# Reshaping a nanobody against a CoA-binding domain protein

The target was a CoA-binding domain-containing protein from Flavobacteriaceae.

Target sequence: MASKKTLVLGASLKSNRYSNLAINKLVSFNHDVVAIGLREGVVSGVKIETDVIDFEYIDTVTLYLNPTRQEQYYKYIVNLNPRRVIFNPGTENPEFYKILRQANIDMEVACTLVLLSTNQY

Starting nanobody, numbered sequentially rather than by an antibody scheme: QLQLVESGGGLVQAGGSLRLSCTASGSPNVMGWFRQGPGKEREFVAVITTKIGKTYYVDSVKGRFTISRDNAKNTLYLQMNSLKSEDTAVYYCAAIDLDDDGDSMYWGKGTRVTVSS

Predicted starting complex, target first:
Amino acid sequence: MASKKTLVLGASLKSNRYSNLAINKLVSFNHDVVAIGLREGVVSGVKIETDVIDFEYIDTVTLYLNPTRQEQYYKYIVNLNPRRVIFNPGTENPEFYKILRQANIDMEVACTLVLLSTNQY
Amino acid sequence: QLQLVESGGGLVQAGGSLRLSCTASGSPNVMGWFRQGPGKEREFVAVITTKIGKTYYVDSVKGRFTISRDNAKNTLYLQMNSLKSEDTAVYYCAAIDLDDDGDSMYWGKGTRVTVSS
Repeated sequence: MASKKTLVLGASLKSNRYSNLAINKLVSFNHDVVAIGLREGVVSGVKIETDVIDFEYIDTVTLYLNPTRQEQYYKYIVNLNPRRVIFNPGTENPEFYKILRQANIDMEVACTLVLLSTNQY
Repeated sequence: QLQLVESGGGLVQAGGSLRLSCTASGSPNVMGWFRQGPGKEREFVAVITTKIGKTYYVDSVKGRFTISRDNAKNTLYLQMNSLKSEDTAVYYCAAIDLDDDGDSMYWGKGTRVTVSS
């Protein structure tokens, strides 16, 4: 499986959070993971940053933010120029789909845990 | 503190059906089912968004399992048809809220499903 450098946006330190499970699963499948969330800390060796960082070579952005919280990141994500953005359950955002299409960034409405578990990541 | 109570598990023969229920003490944004088989990690089964009703399934249950909800009763269902021995697991109800502080995930205690040959 090729590593797909992934930004988890909306990351949490709490071990039973959906985004926390996603970081653990991504790392267990040998993907390079970077994370942005509200609180600094480490999950499976991944530092959670509290500010946006100009990460390079991001293949995938996976969203764990509601649509309102996504608005502040539109330009940031477009500037990262990932291959794709994954909209996990509850994060669906038709406005952002239009922005991504205009920027030629693929979007997937999918569950990251399902994609990983089914070898479709 | 969101409370989740599962019911409906039991012993069933392969090819049979069961319906799981999960009653929630509130109205989370996303609800779903995970399962943990013997010696395995807890894995995703199905999820539904509570406002618009969009569903997601793991491929191994697609076409056999149906997730649904009754908003008036705050109850989540999993209809499981054409059961296979590989579906044997403890099934956990889960709820996910995407609030301003990130996501919050709540778990029930689980209900056991055993599928015999």

Every structure and every verdict on binding here was computed, and none was measured.

## CDR3 and CDR2

Round 1 tried D100→Y in the binder's acidic CDR3 loop, and predicted affinity stayed about level. Neither the starting design nor the variant could be placed reliably on the target, so there were no trustworthy contacts to compare. The starting design remained the incumbent.

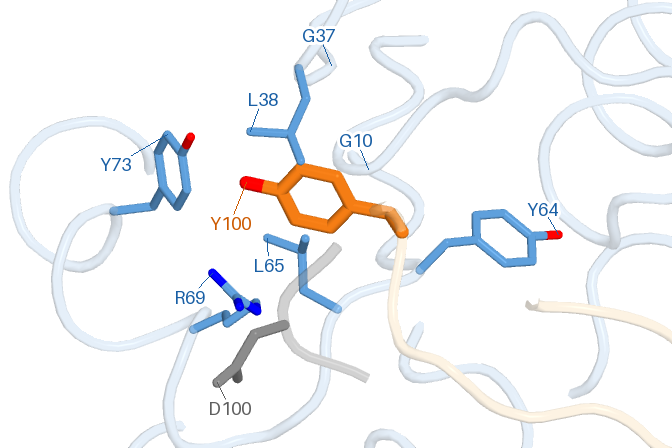
D100→Y, with the old binder laid onto the new pose, showing the old side chain in gray, the new in orange and target residues including L38, Y64 and R69 in blue. Each close-up shows one of several predicted models, with close polar atoms joined by dashes; the text goes by what most predictions agree on, which may be fewer bonds.

Round 2 made T49→S in CDR2 and gave a better predicted binder. The nanobody now had a defined pose, with S49 hydrogen-bonded to target E92. Serine keeps threonine's hydroxyl but lacks its methyl group, so the site may have had room only for the smaller residue. S49 was carried forward.

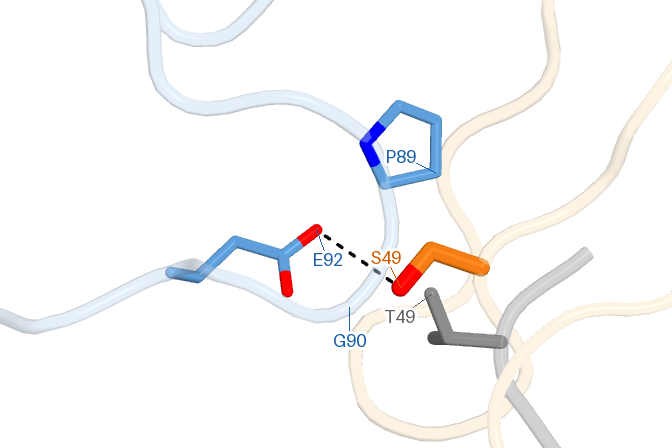
T49→S beside target P89, G90 and E92.

In round 3, S49→K made predicted affinity fall sharply. The serine had hydrogen-bonded to target E92, and a lysine might seem a natural partner for that carboxylate, but the variant had no dependable pose. Its length probably outweighed any benefit from the charge, and S49 stayed.

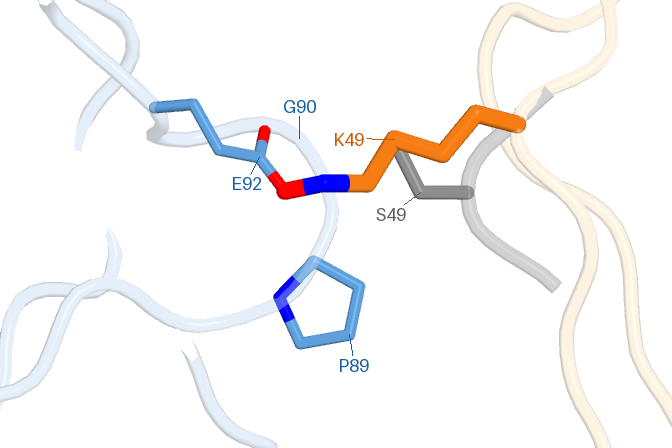
S49→K with target P89, G90 and E92.

Round 4 combined L98→Y and D99→E in CDR3, and predicted affinity rose. L98 had rested against target N66, G90 and T91, with a backbone hydrogen bond to N66. Y98 kept these contacts, reached target Y64 and L65, and hydrogen-bonded to the backbone of target P89. Binder residue 99 only grazed target N66 and R69 before and after. The tyrosine made the more visible change, but the gain belonged to the pair, and both entered the incumbent.

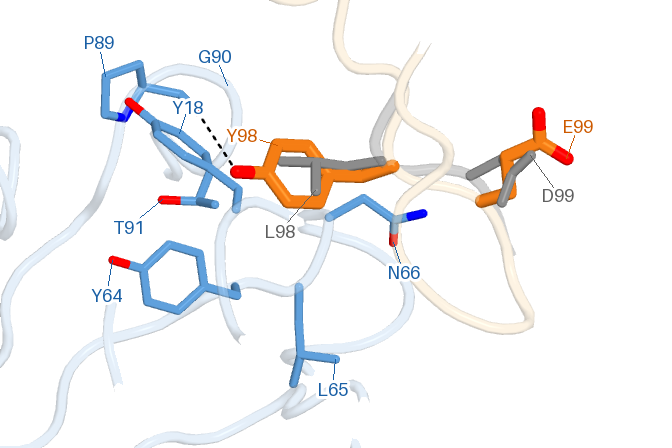
L98→Y and D99→E near target Y64, L65, N66, P89, G90 and T91.

## The surface around target P89 and E92

Round 5 paired V30→L in CDR1 with S104→W in CDR3, producing a much poorer predicted binder. Leucine lay against target P89 as valine had, while tryptophan settled against target R17, which serine had only brushed. The added contact did not help overall, and the loss could not be assigned to either substitution. Both were dropped.

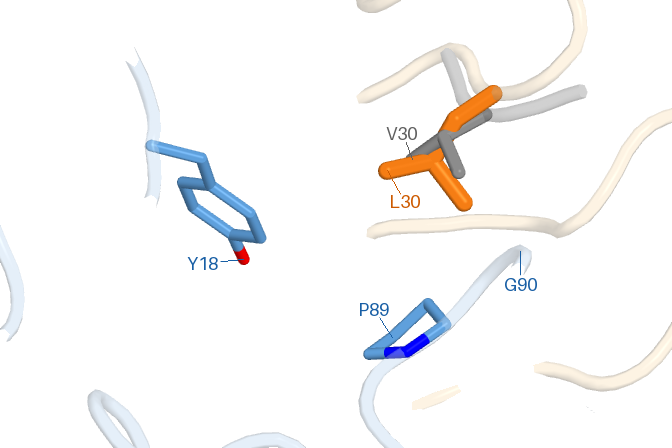
V30→L beside target Y18, P89 and G90.

With Y56→S, just past CDR2, predicted affinity fell steeply in round 6. The tyrosine had covered target P89, A110 and C111, a largely nonpolar patch, and the serine variant could not be placed with confidence. A hydroxyl without the ring was apparently no substitute.

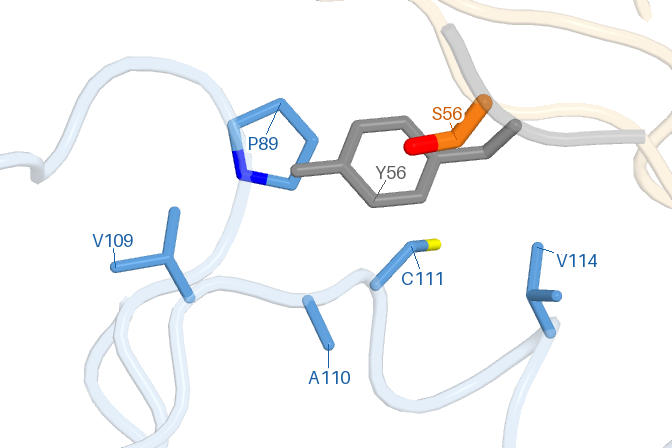
Y56→S with target P89, A110, C111 and V114.

Round 7 introduced Y56→I and Y98→Q together, and the result was a far poorer predicted binder. Both rings had supplied broad contact, Y56 with target P89, A110 and C111, and Y98 with the target loops around N66 and G90. Without them no reliable pose emerged, although this round could not apportion the damage.

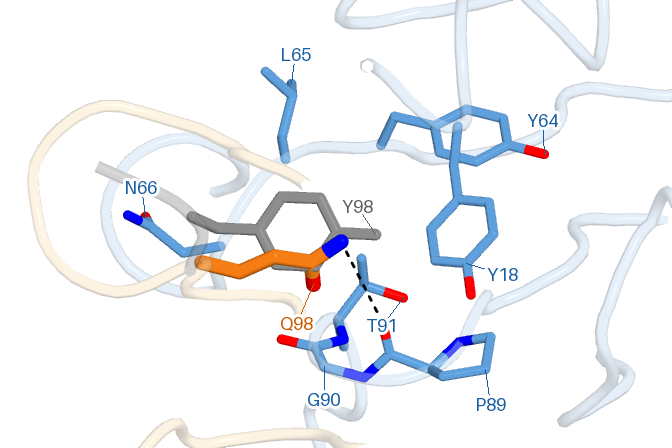
Y98→Q near target Y64, L65, N66, G90 and T91.

Predicted affinity fell in round 8, which tested K54→W in CDR2. Lysine had hydrogen-bonded to the backbone of target V109, whereas tryptophan simply leaned on that residue. Elsewhere, binder D103 gained a hydrogen bond to target S19, and binder M105 met target Y18. These additions apparently did not make up for the lost polar contact, so K54 stayed.

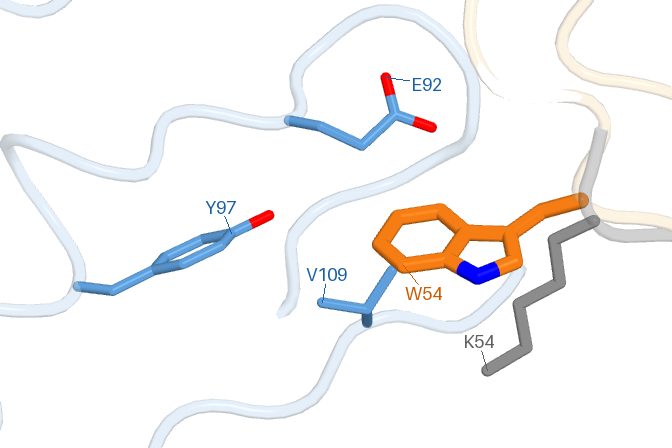
K54→W beside target E92, Y97 and V109.

Round 9 tried V30→N, which made a much poorer predicted binder. Asparagine still touched target P89, and binder M105 picked up target Y18. However, binder D59 lost its contact with target T118, and binder D100 lost its backbone hydrogen bond to target R69. A polar amide is costly to bury against a proline ring, which may explain why valine fared better.

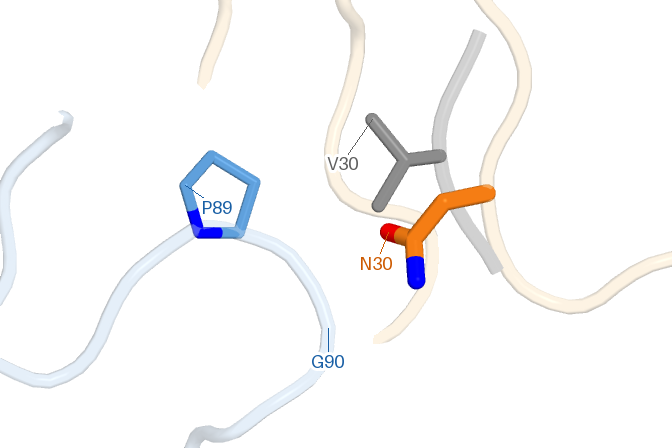
V30→N next to target P89 and G90.

In round 10, S49→D lowered predicted affinity. Serine had sat against target P89 and hydrogen-bonded to target E92. Aspartate bonded to the backbone of target G90 instead and brought its negative charge close to E92. Repulsion was a plausible cause, and new contacts from binder D103 and M105 around target Y18 did not compensate. Among the four residues tried here, the predictions preferred the smallest.

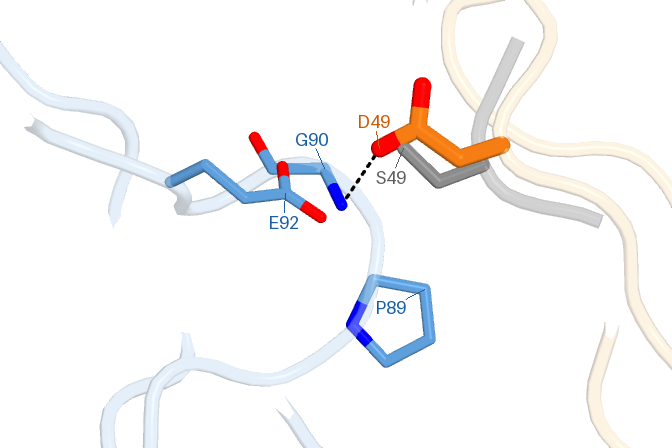
S49→D with target P89, G90 and E92.

Round 11 removed a hydroxyl with Y56→F and yielded a poorer predicted binder. Phenylalanine covered the same target residues, P89, A110 and C111, while binder M105 gained contact with target Y18 and binder W107 bonded to the backbone of target N16. The contacts did not explain the loss. It was milder than with serine, suggesting that the ring supplied much of tyrosine's value.

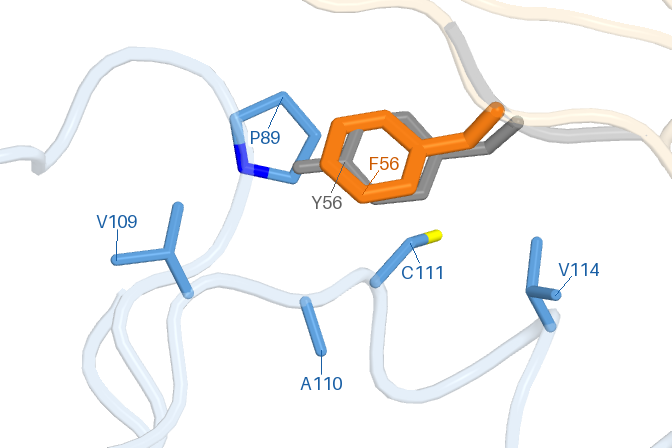
Y56→F against target P89, A110 and C111.

Y56→L followed in round 12, and predicted affinity fell a long way. Where tyrosine had spanned target P89, A110 and C111, leucine left the nanobody without a convincing placement. Hydrophobicity alone seemed insufficient, perhaps because a branched chain cannot reproduce a flat aromatic face.

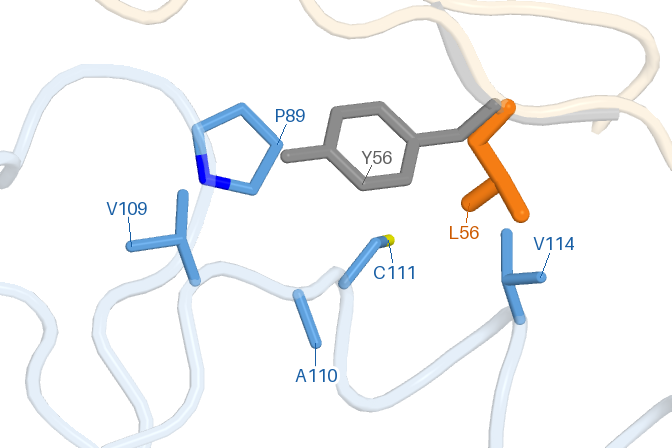
Y56→L, with the variant laid onto the earlier design's pose, near target P89, A110 and C111.

Round 13 made I52→M in CDR2, and the variant was a poorer predicted binder. Both side chains rested on target E92, and binder M105 again gained target Y18, so the contacts offered no clear cause. Methionine's greater flexibility may have made the same contact more costly to hold.

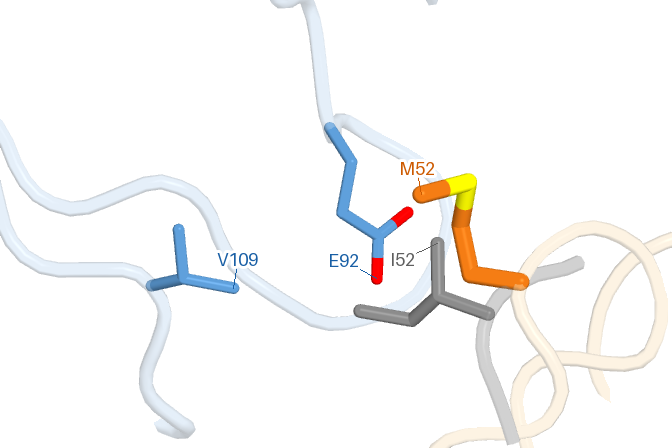
I52→M beside target E92 and V109.

Round 14 tested Y56→I alone, and predicted affinity dropped heavily. The tyrosine's contacts with target P89, A110 and C111 gave way to an uncertain pose. This substitution was thus sufficient for a loss like that in round 7, leaving the effect of Y98→Q unknown. The round 4 design remained the incumbent.

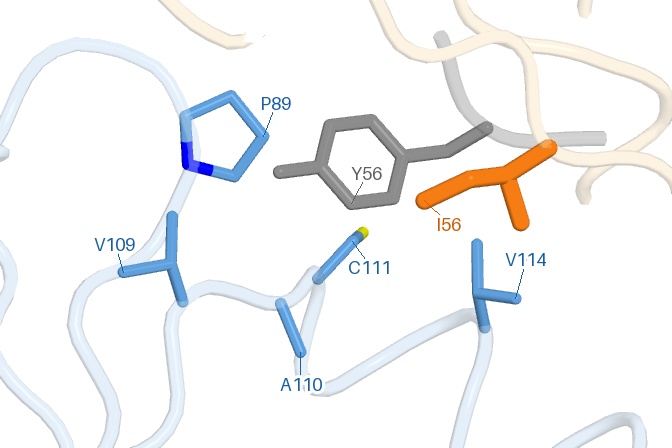
Y56→I with target P89, A110 and C111.

## CDR3 and the target loops at R17 and N66

Round 15 placed I96→E at the base of CDR3, and predicted affinity rose. Isoleucine had lain against target Y18, while glutamate lay along target R17 and formed a salt bridge with it. Pairing an acid with that arginine probably drove the gain, although other contacts shifted too.

Binder N29 now touched target G90 and hydrogen-bonded to its backbone, and binder E99 bonded to target N66. In exchange, binder D59 left target T118, and binder Y98 and D100 lost their hydrogen bonds to target P89 and R69, respectively. E96 joined the incumbent.

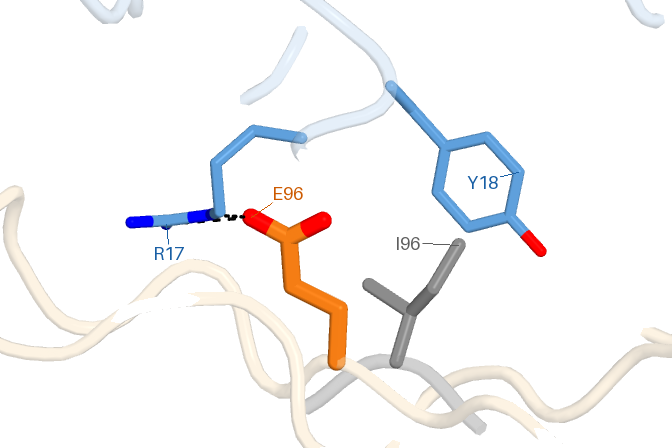
I96→E beside target R17 and Y18.

The reversion Y98→L in round 16 left predicted affinity essentially unchanged. Leucine kept the contacts with target N66 and G90 but gave up those with Y64, L65, R69 and T91. Binder N29 and E99 lost their new contacts, while binder F44, Y56 and D59 gained target Y18, V114 and T118, respectively. These changes may have offset one another. Y98 stayed, but it was not essential in this background, a reason for caution in crediting it with the round 4 gain.

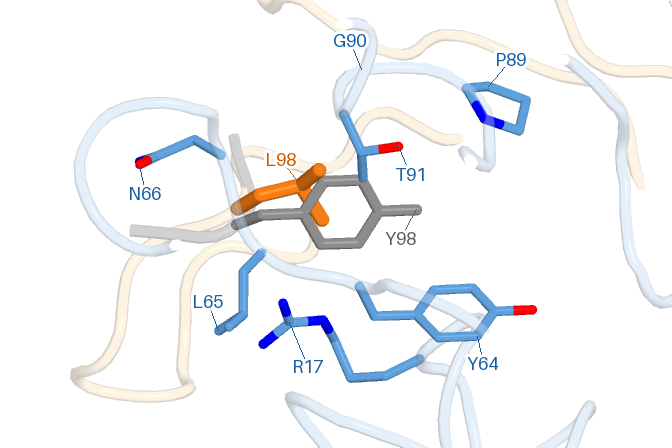
Y98→L near target Y64, L65, N66, G90 and T91.

Round 17 brought S104→D to CDR3 and produced a better predicted binder. Serine had only skimmed target K14, N16 and R17, whereas aspartate sat against K14. Binder F44 also reached target Y18, binder E96 bonded to that residue's backbone, and binder D101 met target G10. An extra acid plausibly suited this basic loop, although D104 formed no modelled salt bridge. The substitution was kept.

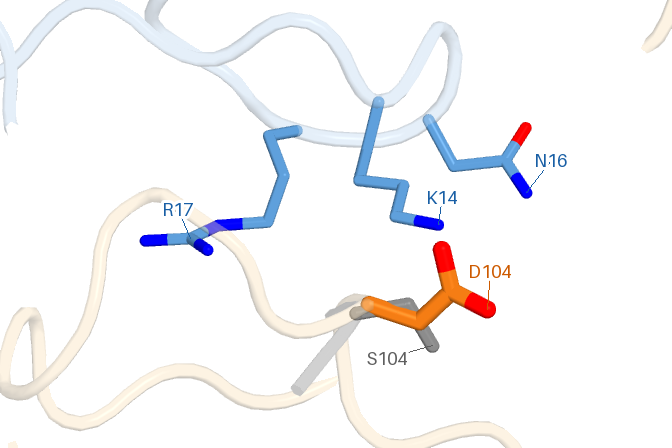
S104→D with target K14, N16 and R17.

## The patch at target A110 and C111

Round 18 applied Y56→I to the updated incumbent, and predicted affinity fell sharply. This time the pose held, with isoleucine touching target P89, A110 and C111 as tyrosine had, plus V114. However, binder F44 lost target Y18, and binder K54 lost its hydrogen bond to the backbone of target V109. Touching the same residues apparently did not amount to fitting them as the ring had, and Y56 stayed.

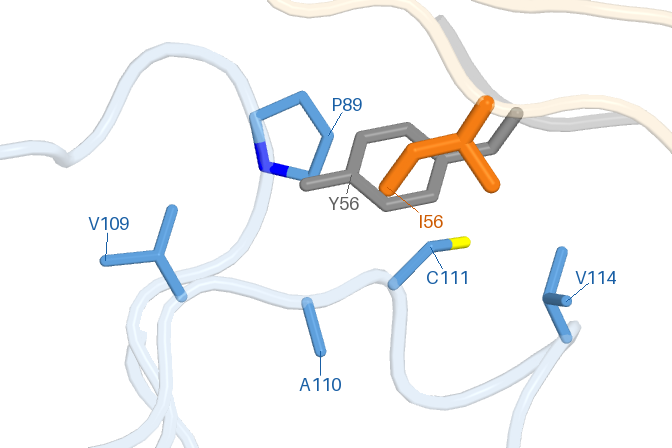
Y56→I against target P89, A110, C111 and V114.

## The whole interface

The best design was the round 17 incumbent, carrying T49→S, I96→E, L98→Y, D99→E and S104→D. It was a far better predicted binder than the start and had a confidently modelled interface.

Its sequence: QLQLVESGGGLVQAGGSLRLSCTASGSPNVMGWFRQGPGKEREFVAVISTKIGKTYYVDSVKGRFTISRDNAKNTLYLQMNSLKSEDTAVYYCAAEDYEDDGDDMYWGKGTRVTVSS

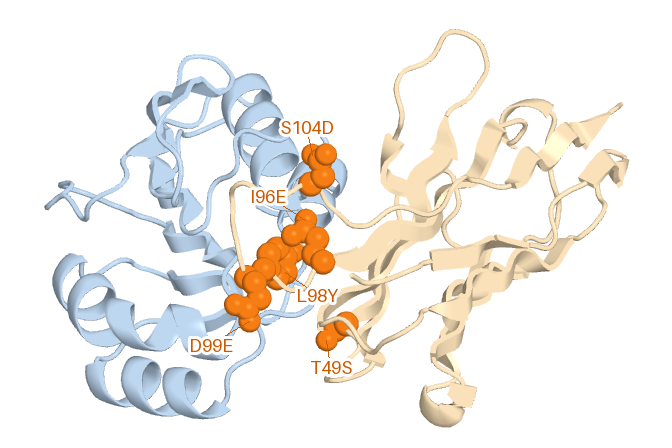
The final complex, with the target in pale blue, the binder in pale orange and side chains that differ from the start as orange spheres.

Around target P89 and E92, the predictions favored a close fit. They preferred tyrosine at binder position 56, a small neutral hydrogen-bonding residue at 49 and a compact nonpolar valine at 30. Isoleucine at 52 and a lysine at 54 that reached the backbone of target V109 each beat the one alternative tried.

Along the target's basic loop, they favored acids, with binder E96 facing R17 and binder D104 beside K14. The binder's original D100 and D101 extended that pattern through salt bridges to target R39 and R69. Binder position 98 accepted tyrosine or leucine, both keeping a backbone hydrogen bond to target N66.

The predictions argued against losing the aromatic ring at binder position 56, putting either charge at 49, placing an amide at 30, or trading the hydrogen bond at 54 for bulk.